# Shaping a nanobody against UPF0102 protein A2257_02210

A glutamate on a helix is the landmark of this site on UPF0102 protein A2257_02210, from the Patescibacteria group. Around it lie hydrophobic side chains, strands and acidic loops. All structures and binding effects described here are computed, not measured.

Target: MSDERQKLGRFGEMLACEYLVRHGYKIIDKNYRTRGGEIDIIAQKDETIVFVEVKTRKSGNFGAPEEAIDERKQVKICQTVECYLQSNNLLDREFRLDSIAIVLDVSGKKAKVRHKKDIYIDNY

Starting nanobody: QVQLVESGGGLVQTGGSLRLSCAASGRTSSIYAMGWFRQAPGKEREFVSSIAWYTGSTFYANSVKGRFTISRDNAKNTVYLQMNSLKAEDTAVYYCAAKAYRLGRISDPGGYDYWGQGTQVTVSS

A model of the two together, with the target as the first chain:
């Protein structure tokens, strides 16, 4: 991954965290990793644990900031979520998966945020 | 598109045992948990037991703890409920259910996305 792409991803995750805090979420953890996968942001809204995938890209098709997640990535996300819940004794806690798309304009100074809540990870 | 097929219900005497099975087919990779709910005539559907798909952690309603055991055979995508020391109050239609990775609690029927057709368990004196 290029240095510019890493910087873009880190900036997008920062914006996503700021967005979440502004909207009443508490950030629990960032870049949670297991041997099998990674979760970009783990947050909490009221009593619900919210697992967030962040996608960041420069200006383009606003209506499709995320591409379909392949089945292997879906399995990794689900396994990583369950590992987090188990290790924190939260398997019976209400939880959901969200996505946040960050689209930066050409200048990189303005951002549009699209937050999809309770996404269903099931690949057709 | 997960399909669930229960089996193993029937008539049994108080103090007896039954073993229920639930086979899952289709796109099972999105399943967080599988488990059992039951509904007696005139009552709401209630949680019995569930098992987390990946980790194998188990959950039981207080009314069945120590008598029922849930287990999973990963190779067959099948969940079992071993029911021992059966009582008349265990008489119900037992439903297998599967929960995806989304909103809802593991003990709440509203949190489950896929349901079997049910199998009758009748406990007589």
């Amino acid at each position: 991954m290029s240095d510019e792409r890493q910087k873009l991803g880190r900036f997008g995750e920062m914006l996503a965290c700021e967005y979440l805090v502004r909207h009443g979420y508490k950030i629990i953890d960032k870049n949670y990793r297991t041997r099998g996968g990674e979760i970009d942001i783990i947050a909490q809204k009221d009593e619900t644990i919210v697992f967030v995938e962040v996608k960041t890209r420069k200006s383009g098709n606003f209506g499709a900031p995320e591409e379909a997640i392949d089945e292997r990535k879906q399995v990794k996300i689900c396994q990583t979520v369950e590992c987090y819940l188990q290790s924190n004794n939260l398997l019976d806690r209400e939880f959901r998966l969200d996505s946040i798309a960050i689209v930066l304009d050409v200048s990189g100074k303005k951002a549009k945020v699209r937050h999809k809540k309770d996404i269903y990870i099931d690949n057709y | 598109q997960v399909q669930l097929v229960e089996s193993g219900g029937g008539l049994v005497q108080t103090g007896g045992s039954l073993r229920l099975s639930c086979a899952a087919s289709g796109r099972t990779s999105s399943i967080y948990a599988m488990g059992w709910f039951r509904q007696a005539p005139g009552k709401e559907r209630e949680f019995v037991s569930s098992i987390a798909w990946y980790t194998g952690s188990t959950f039981y309603a207080n009314s069945v703890k120590g008598r029922f055991t849930i287990s999973r055979d990963n190779a067959k995508n099948t969940v079992y409920l071993q029911m021992n020391s059966l009582k008349a109050e265990d008489t119900a239609v037992y439903y297998c259910a599967a929960k995806a990775y989304r909103l809802g609690r593991i003990s709440d029927p509203g949190g489950y996305d896929y349901w079997g057709q049910g199998t009758q368990v009748t406990v007589s004196s």

Numbering is sequential along each chain, with no antibody scheme. The glutamate is the target's E82. Each round changes the parent, the best nanobody so far, and is compared with it.

## CDR1 and its neighboring loops

Q: What does Y32→L do in CDR1?

A: The modelled interaction gets weaker. Y32 rests against the target's E82, L85, L91 and F95 and hydrogen-bonds to the L91 backbone. Leucine is shorter and has no hydroxyl, which may explain why the variant finds no reliable placement.

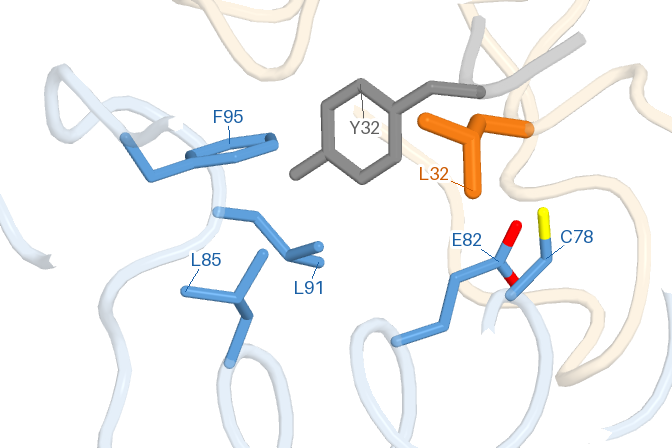
Y32→L near target E82, L85, L91 and F95, with the old side chain gray, the new one orange and target residues blue. These views use one predicted model apiece and draw its polar contacts as dashes; the text counts only contacts that most of the models share.

Q: How does A100→G in CDR3 fare?

A: It ranks higher and becomes the parent. Alanine touches the target's Y120, whereas glycine has no lasting contact, and binder R27 loses its salt bridge to target D122. These losses do not explain the gain; perhaps the loop benefits from extra room or flexibility.

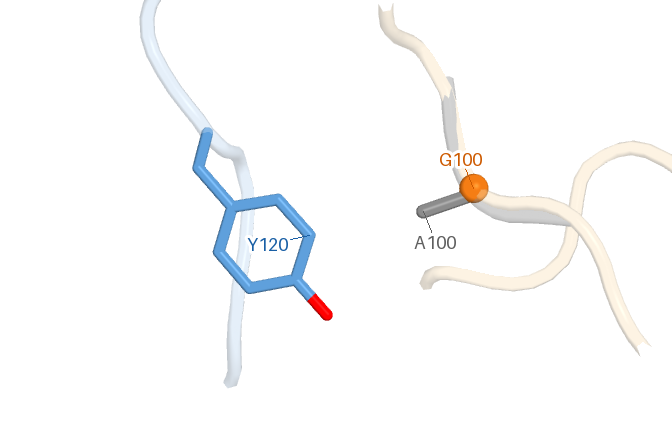
A100→G beside target Y120.

Q: What follows from Y32→R + F59→Y, in CDR1 and CDR2?

A: The pair is predicted to be very damaging. Both original rings lie against the target's L91, and the variant has no dependable binding position. A charge in Y32's largely hydrophobic surroundings is a plausible cause, but neither change is tested alone.

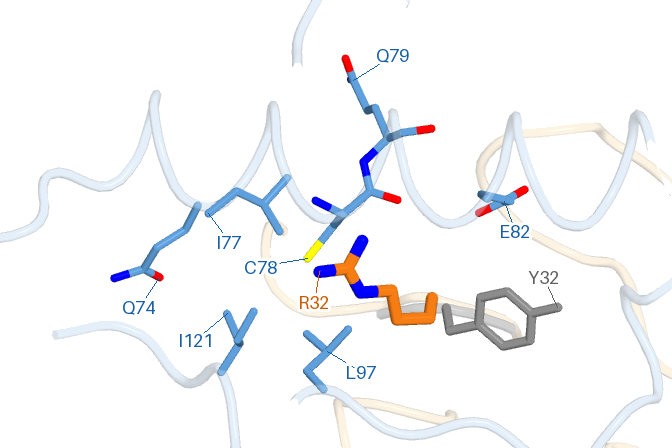
Y32→R laid onto the parent's pose, near target C78, E82 and L97.

Q: What does Y32→L do in the parent carrying G100?

A: It ranks lower. Of the tyrosine's target partners, leucine keeps only E82, and binder L103 loses its backbone hydrogen bond with target F95. New CDR3 contacts with target D92 and R93 apparently cannot compensate.

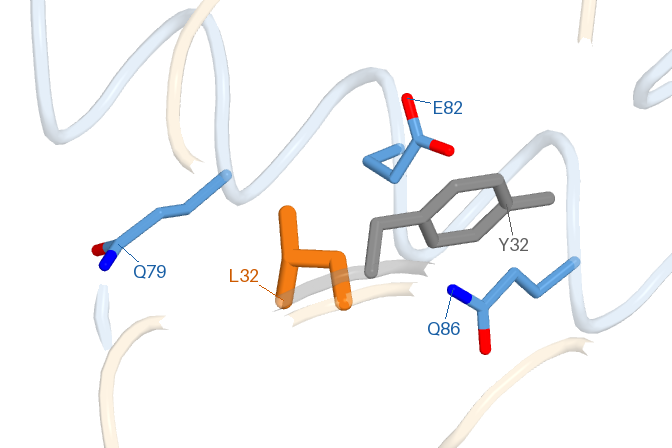
Y32→L near target Q79, E82 and Q86, with the old binder laid onto the new pose.

## Around the rim of the site

Q: Does S57→H in CDR2 matter?

A: It is predicted to be tolerated, and the parent stays. Serine's hydrogen bond to target Q86 gives way to histidine leaning on target L91, seemingly an even trade.

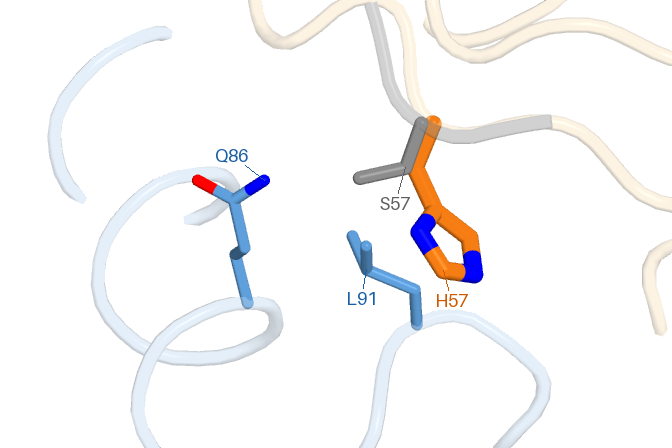
S57→H with target Q86 and L91.

Q: What about I106→S + D113→R in CDR3?

A: The calculation disfavors them. Serine keeps the backbone hydrogen bond to target D92 but lacks isoleucine's packing there, while position 113 touches target Y120 either way. Binder Y32 and F59 also leave target L91, and the L103 backbone bond to target F95 disappears. Thinner packing may be responsible, though the two changes cannot be separated.

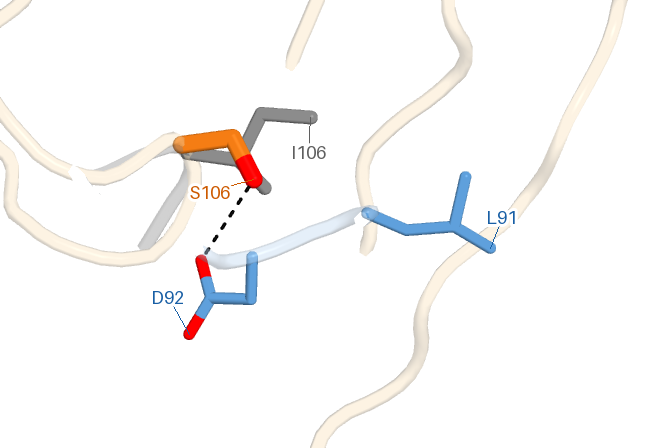
I106→S with target L91 and D92.

Q: How does Y32→R + G56→V, in CDR1 and CDR2, compare?

A: It is expected to reduce affinity sharply, and no trustworthy complex emerges. G56 only grazes target E82, but valine could crowd or strain that turn. Arginine at 32 has now appeared in two heavily disfavored pairs, which casts suspicion on it without isolating it.

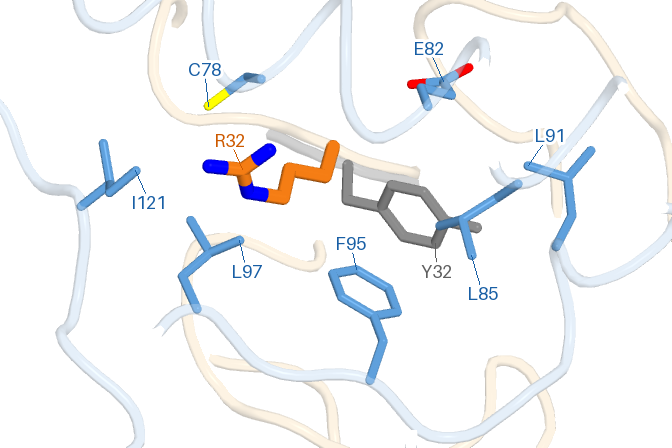
Y32→R laid onto the parent's pose, near target E82, L85, L91 and F95.

Q: What happens with Y114→F at the end of CDR3?

A: The ranking is essentially unchanged, so the parent remains. Removing the hydroxyl removes a hydrogen bond to target Y120, and phenylalanine finds no regular partner. That bond seems to contribute little.

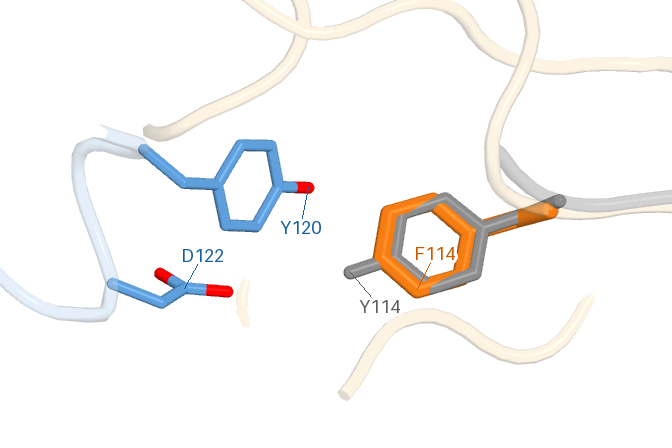
Y114→F near target Y120 and D122.

Q: And S29→N in CDR1?

A: The calculation is indifferent, and serine stays. It merely brushes the target's E71 and V75; the longer asparagine settles against V75 without evident benefit.

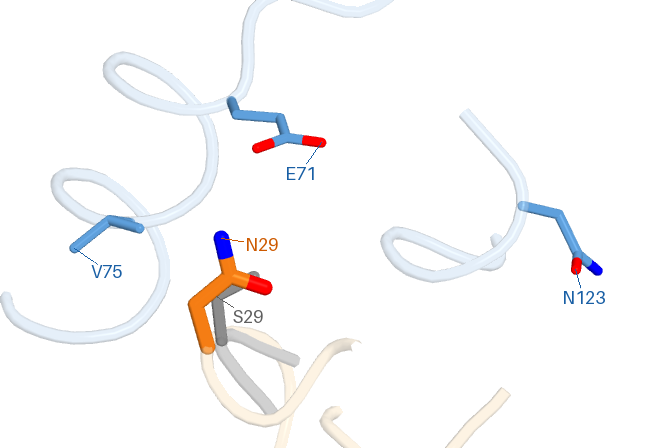
S29→N near target E71, V75 and N123.

Q: What is the effect of R27→K in CDR1?

A: It ranks level with the parent and is not kept. Lysine preserves the salt bridge to target E71 and the contact with N123, and also reaches Y124. Either positive side chain appears to serve.

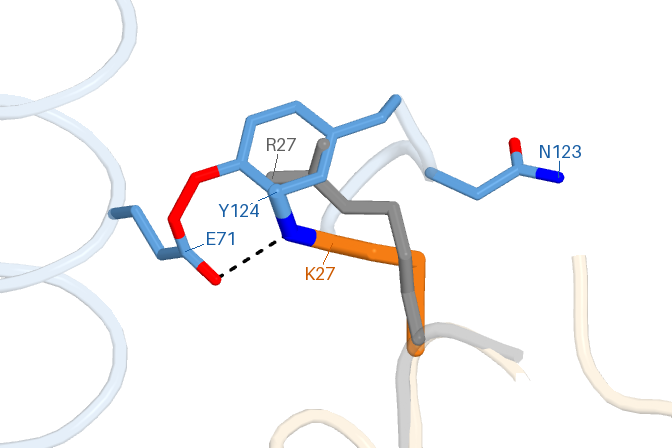
R27→K with target E71, N123 and Y124.

## The helix face and the strands beside it

Q: What comes of Y32→L + A52→L, in CDR1 and CDR2?

A: The modelled interaction gets stronger, and both changes enter the parent. L32 now lies against the target's C78, V81, E82 and F95. L52 covers target E82 and L91, where alanine scarcely reached E82. Binder W53 gains a backbone hydrogen bond to target E82, while T55 loses a bond to it.

Y32→L alone ranks lower in the same parent, so adding L52 makes the difference, probably by taking over the tyrosine's contact with target L91. Whether A52→L helps alone is untested.

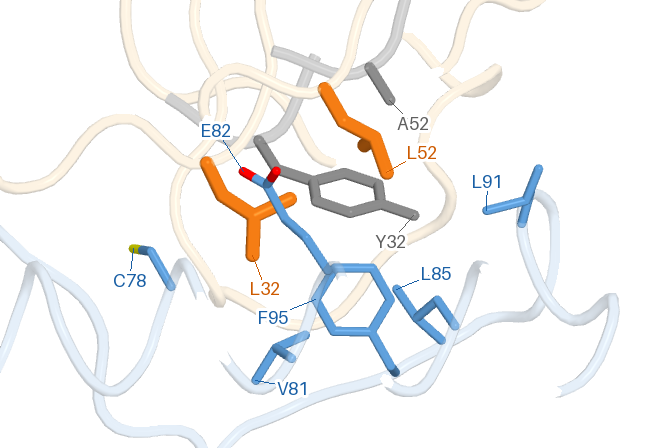
Y32→L + A52→L among target C78, V81, E82, L91 and F95.

Q: How is R102→M in CDR3 judged?

A: It is strongly disfavored by the calculation. Both side chains rest on target Y120, though binder L32 loses target V81 and binder Y114 loses a hydrogen bond to target D122. Arginine's charge may suit a region containing target D118 and D122, but no salt bridge supports that idea.

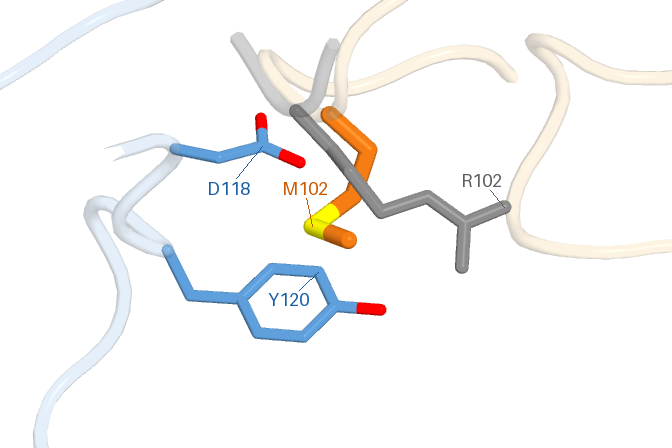
R102→M near target D118 and Y120.

Q: What does G100→T do in CDR3?

A: It ranks far lower. Glycine sits lightly by the target's F95 and I121; threonine only skims Y120, and binder L32 slips off target V81. Since alanine also trails glycine, this position probably needs minimal bulk or glycine's backbone freedom.

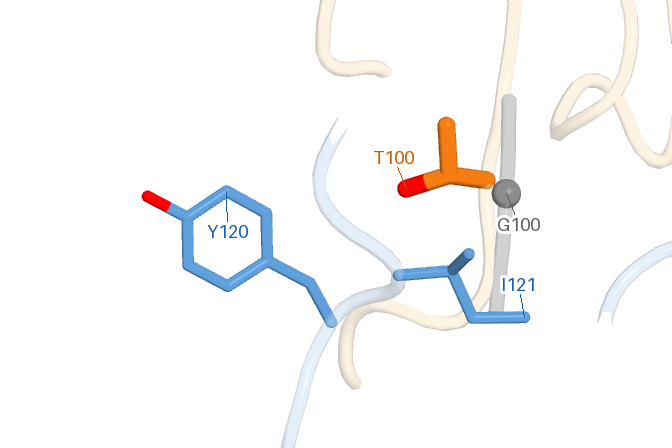
G100→T near target Y120 and I121.

Q: How does Y54→L in CDR2 turn out?

A: The modelled interaction gets much weaker. Tyrosine spans the target's V75, C78, Q79 and E82, with a backbone hydrogen bond to E82. Leucine retains only packing on E82, and binder S29 loses its hydrogen bond to target Q74.

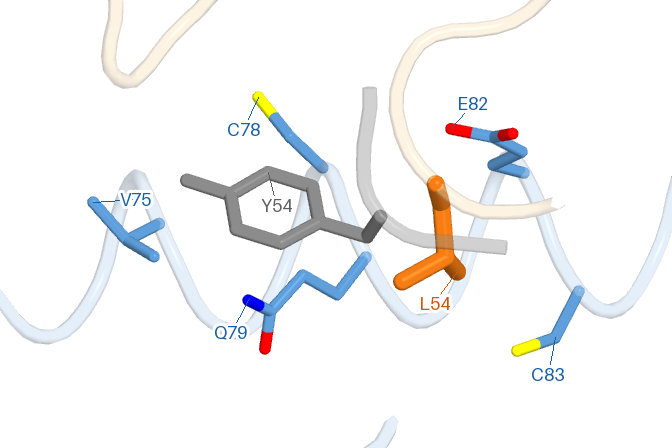
Y54→L along target V75, C78, Q79 and E82.

Q: And Y54→F?

A: This is predicted to be severely damaging. Phenylalanine keeps all of tyrosine's contacts, so they do not explain the drop. Both replacements lack the hydroxyl, suggesting that it matters even without an identified bond to the target.

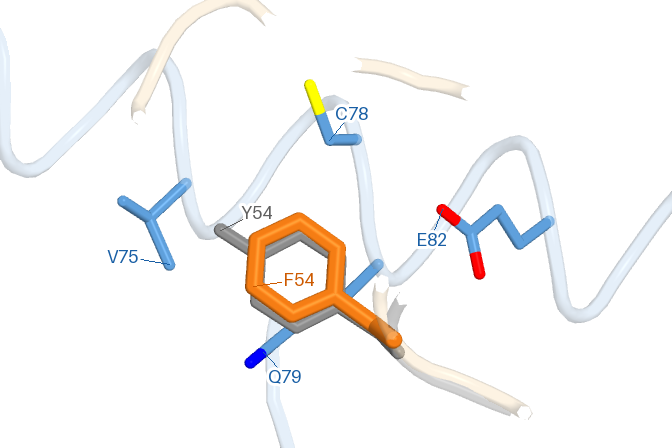
Y54→F along target V75, C78, Q79 and E82.

Q: What results from Y101→L in CDR3?

A: It is expected to enhance affinity and is carried forward. In the parent, tyrosine contacts the target's I77, C78, L97 and I121 and shares a backbone hydrogen bond with L97. Leucine gives up I121 and that bond, keeps the other packing and adds V81. A compact aliphatic side chain likely fits this hydrophobic patch better.

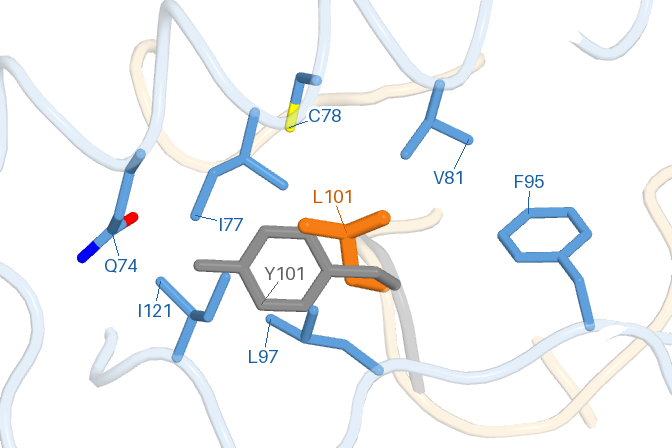
Y101→L among target I77, C78, V81, L97 and I121.

Q: Does S29→T in CDR1 make a difference?

A: It is predicted to be tolerated with no clear gain, leaving the parent in place. Threonine hydrogen-bonds to target E71 and packs against E71 and V75, which serine hardly reaches. As with asparagine, extra contact at this edge seems to count for little.

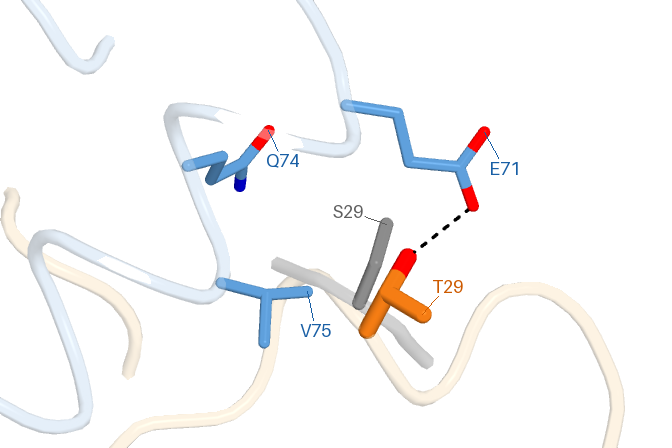
S29→T near target E71, Q74 and V75.

## The whole interface

The best design carries Y32→L + A52→L + A100→G + Y101→L. It ranks far higher than the start, with a confidently predicted interface.

Final nanobody: QVQLVESGGGLVQTGGSLRLSCAASGRTSSILAMGWFRQAPGKEREFVSSILWYTGSTFYANSVKGRFTISRDNAKNTVYLQMNSLKAEDTAVYYCAAKGLRLGRISDPGGYDYWGQGTQVTVSS

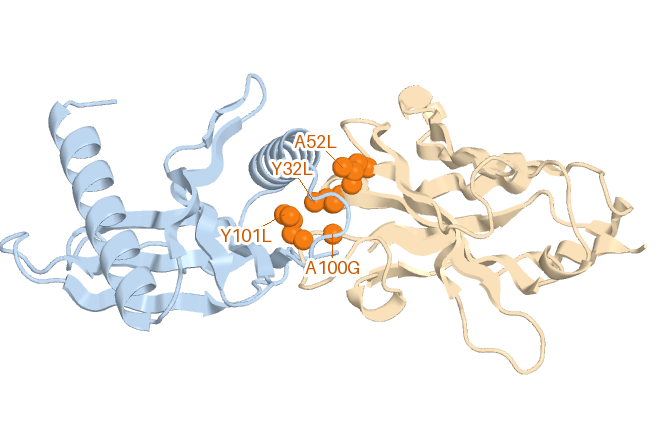
The final complex, with the target pale blue, the binder pale orange and side chains that differ from the start as orange spheres.

Q: What does this target want from a binder?

A: The predictions favor hydrophobic cover for the target's I77, C78, V81, L91, F95 and L97, supplied by binder leucines at 32, 52 and 101. They favor tyrosine at 54 along the helix, glycine at 100 and arginine at 102. In the final model, the backbone of binder residues 53 to 55 hydrogen-bonds to target E82, while CDR3 bonds to target D92, F95 and D118. Binder positions 27, 29, 57 and 114 accept the substitutions tried.

The calculations argue against leucine at 32 without its partner at 52, leucine or phenylalanine at 54, added bulk at 100 and methionine at 102. Arginine at 32 and I106→S + D113→R also look best avoided, though that evidence comes only from paired changes.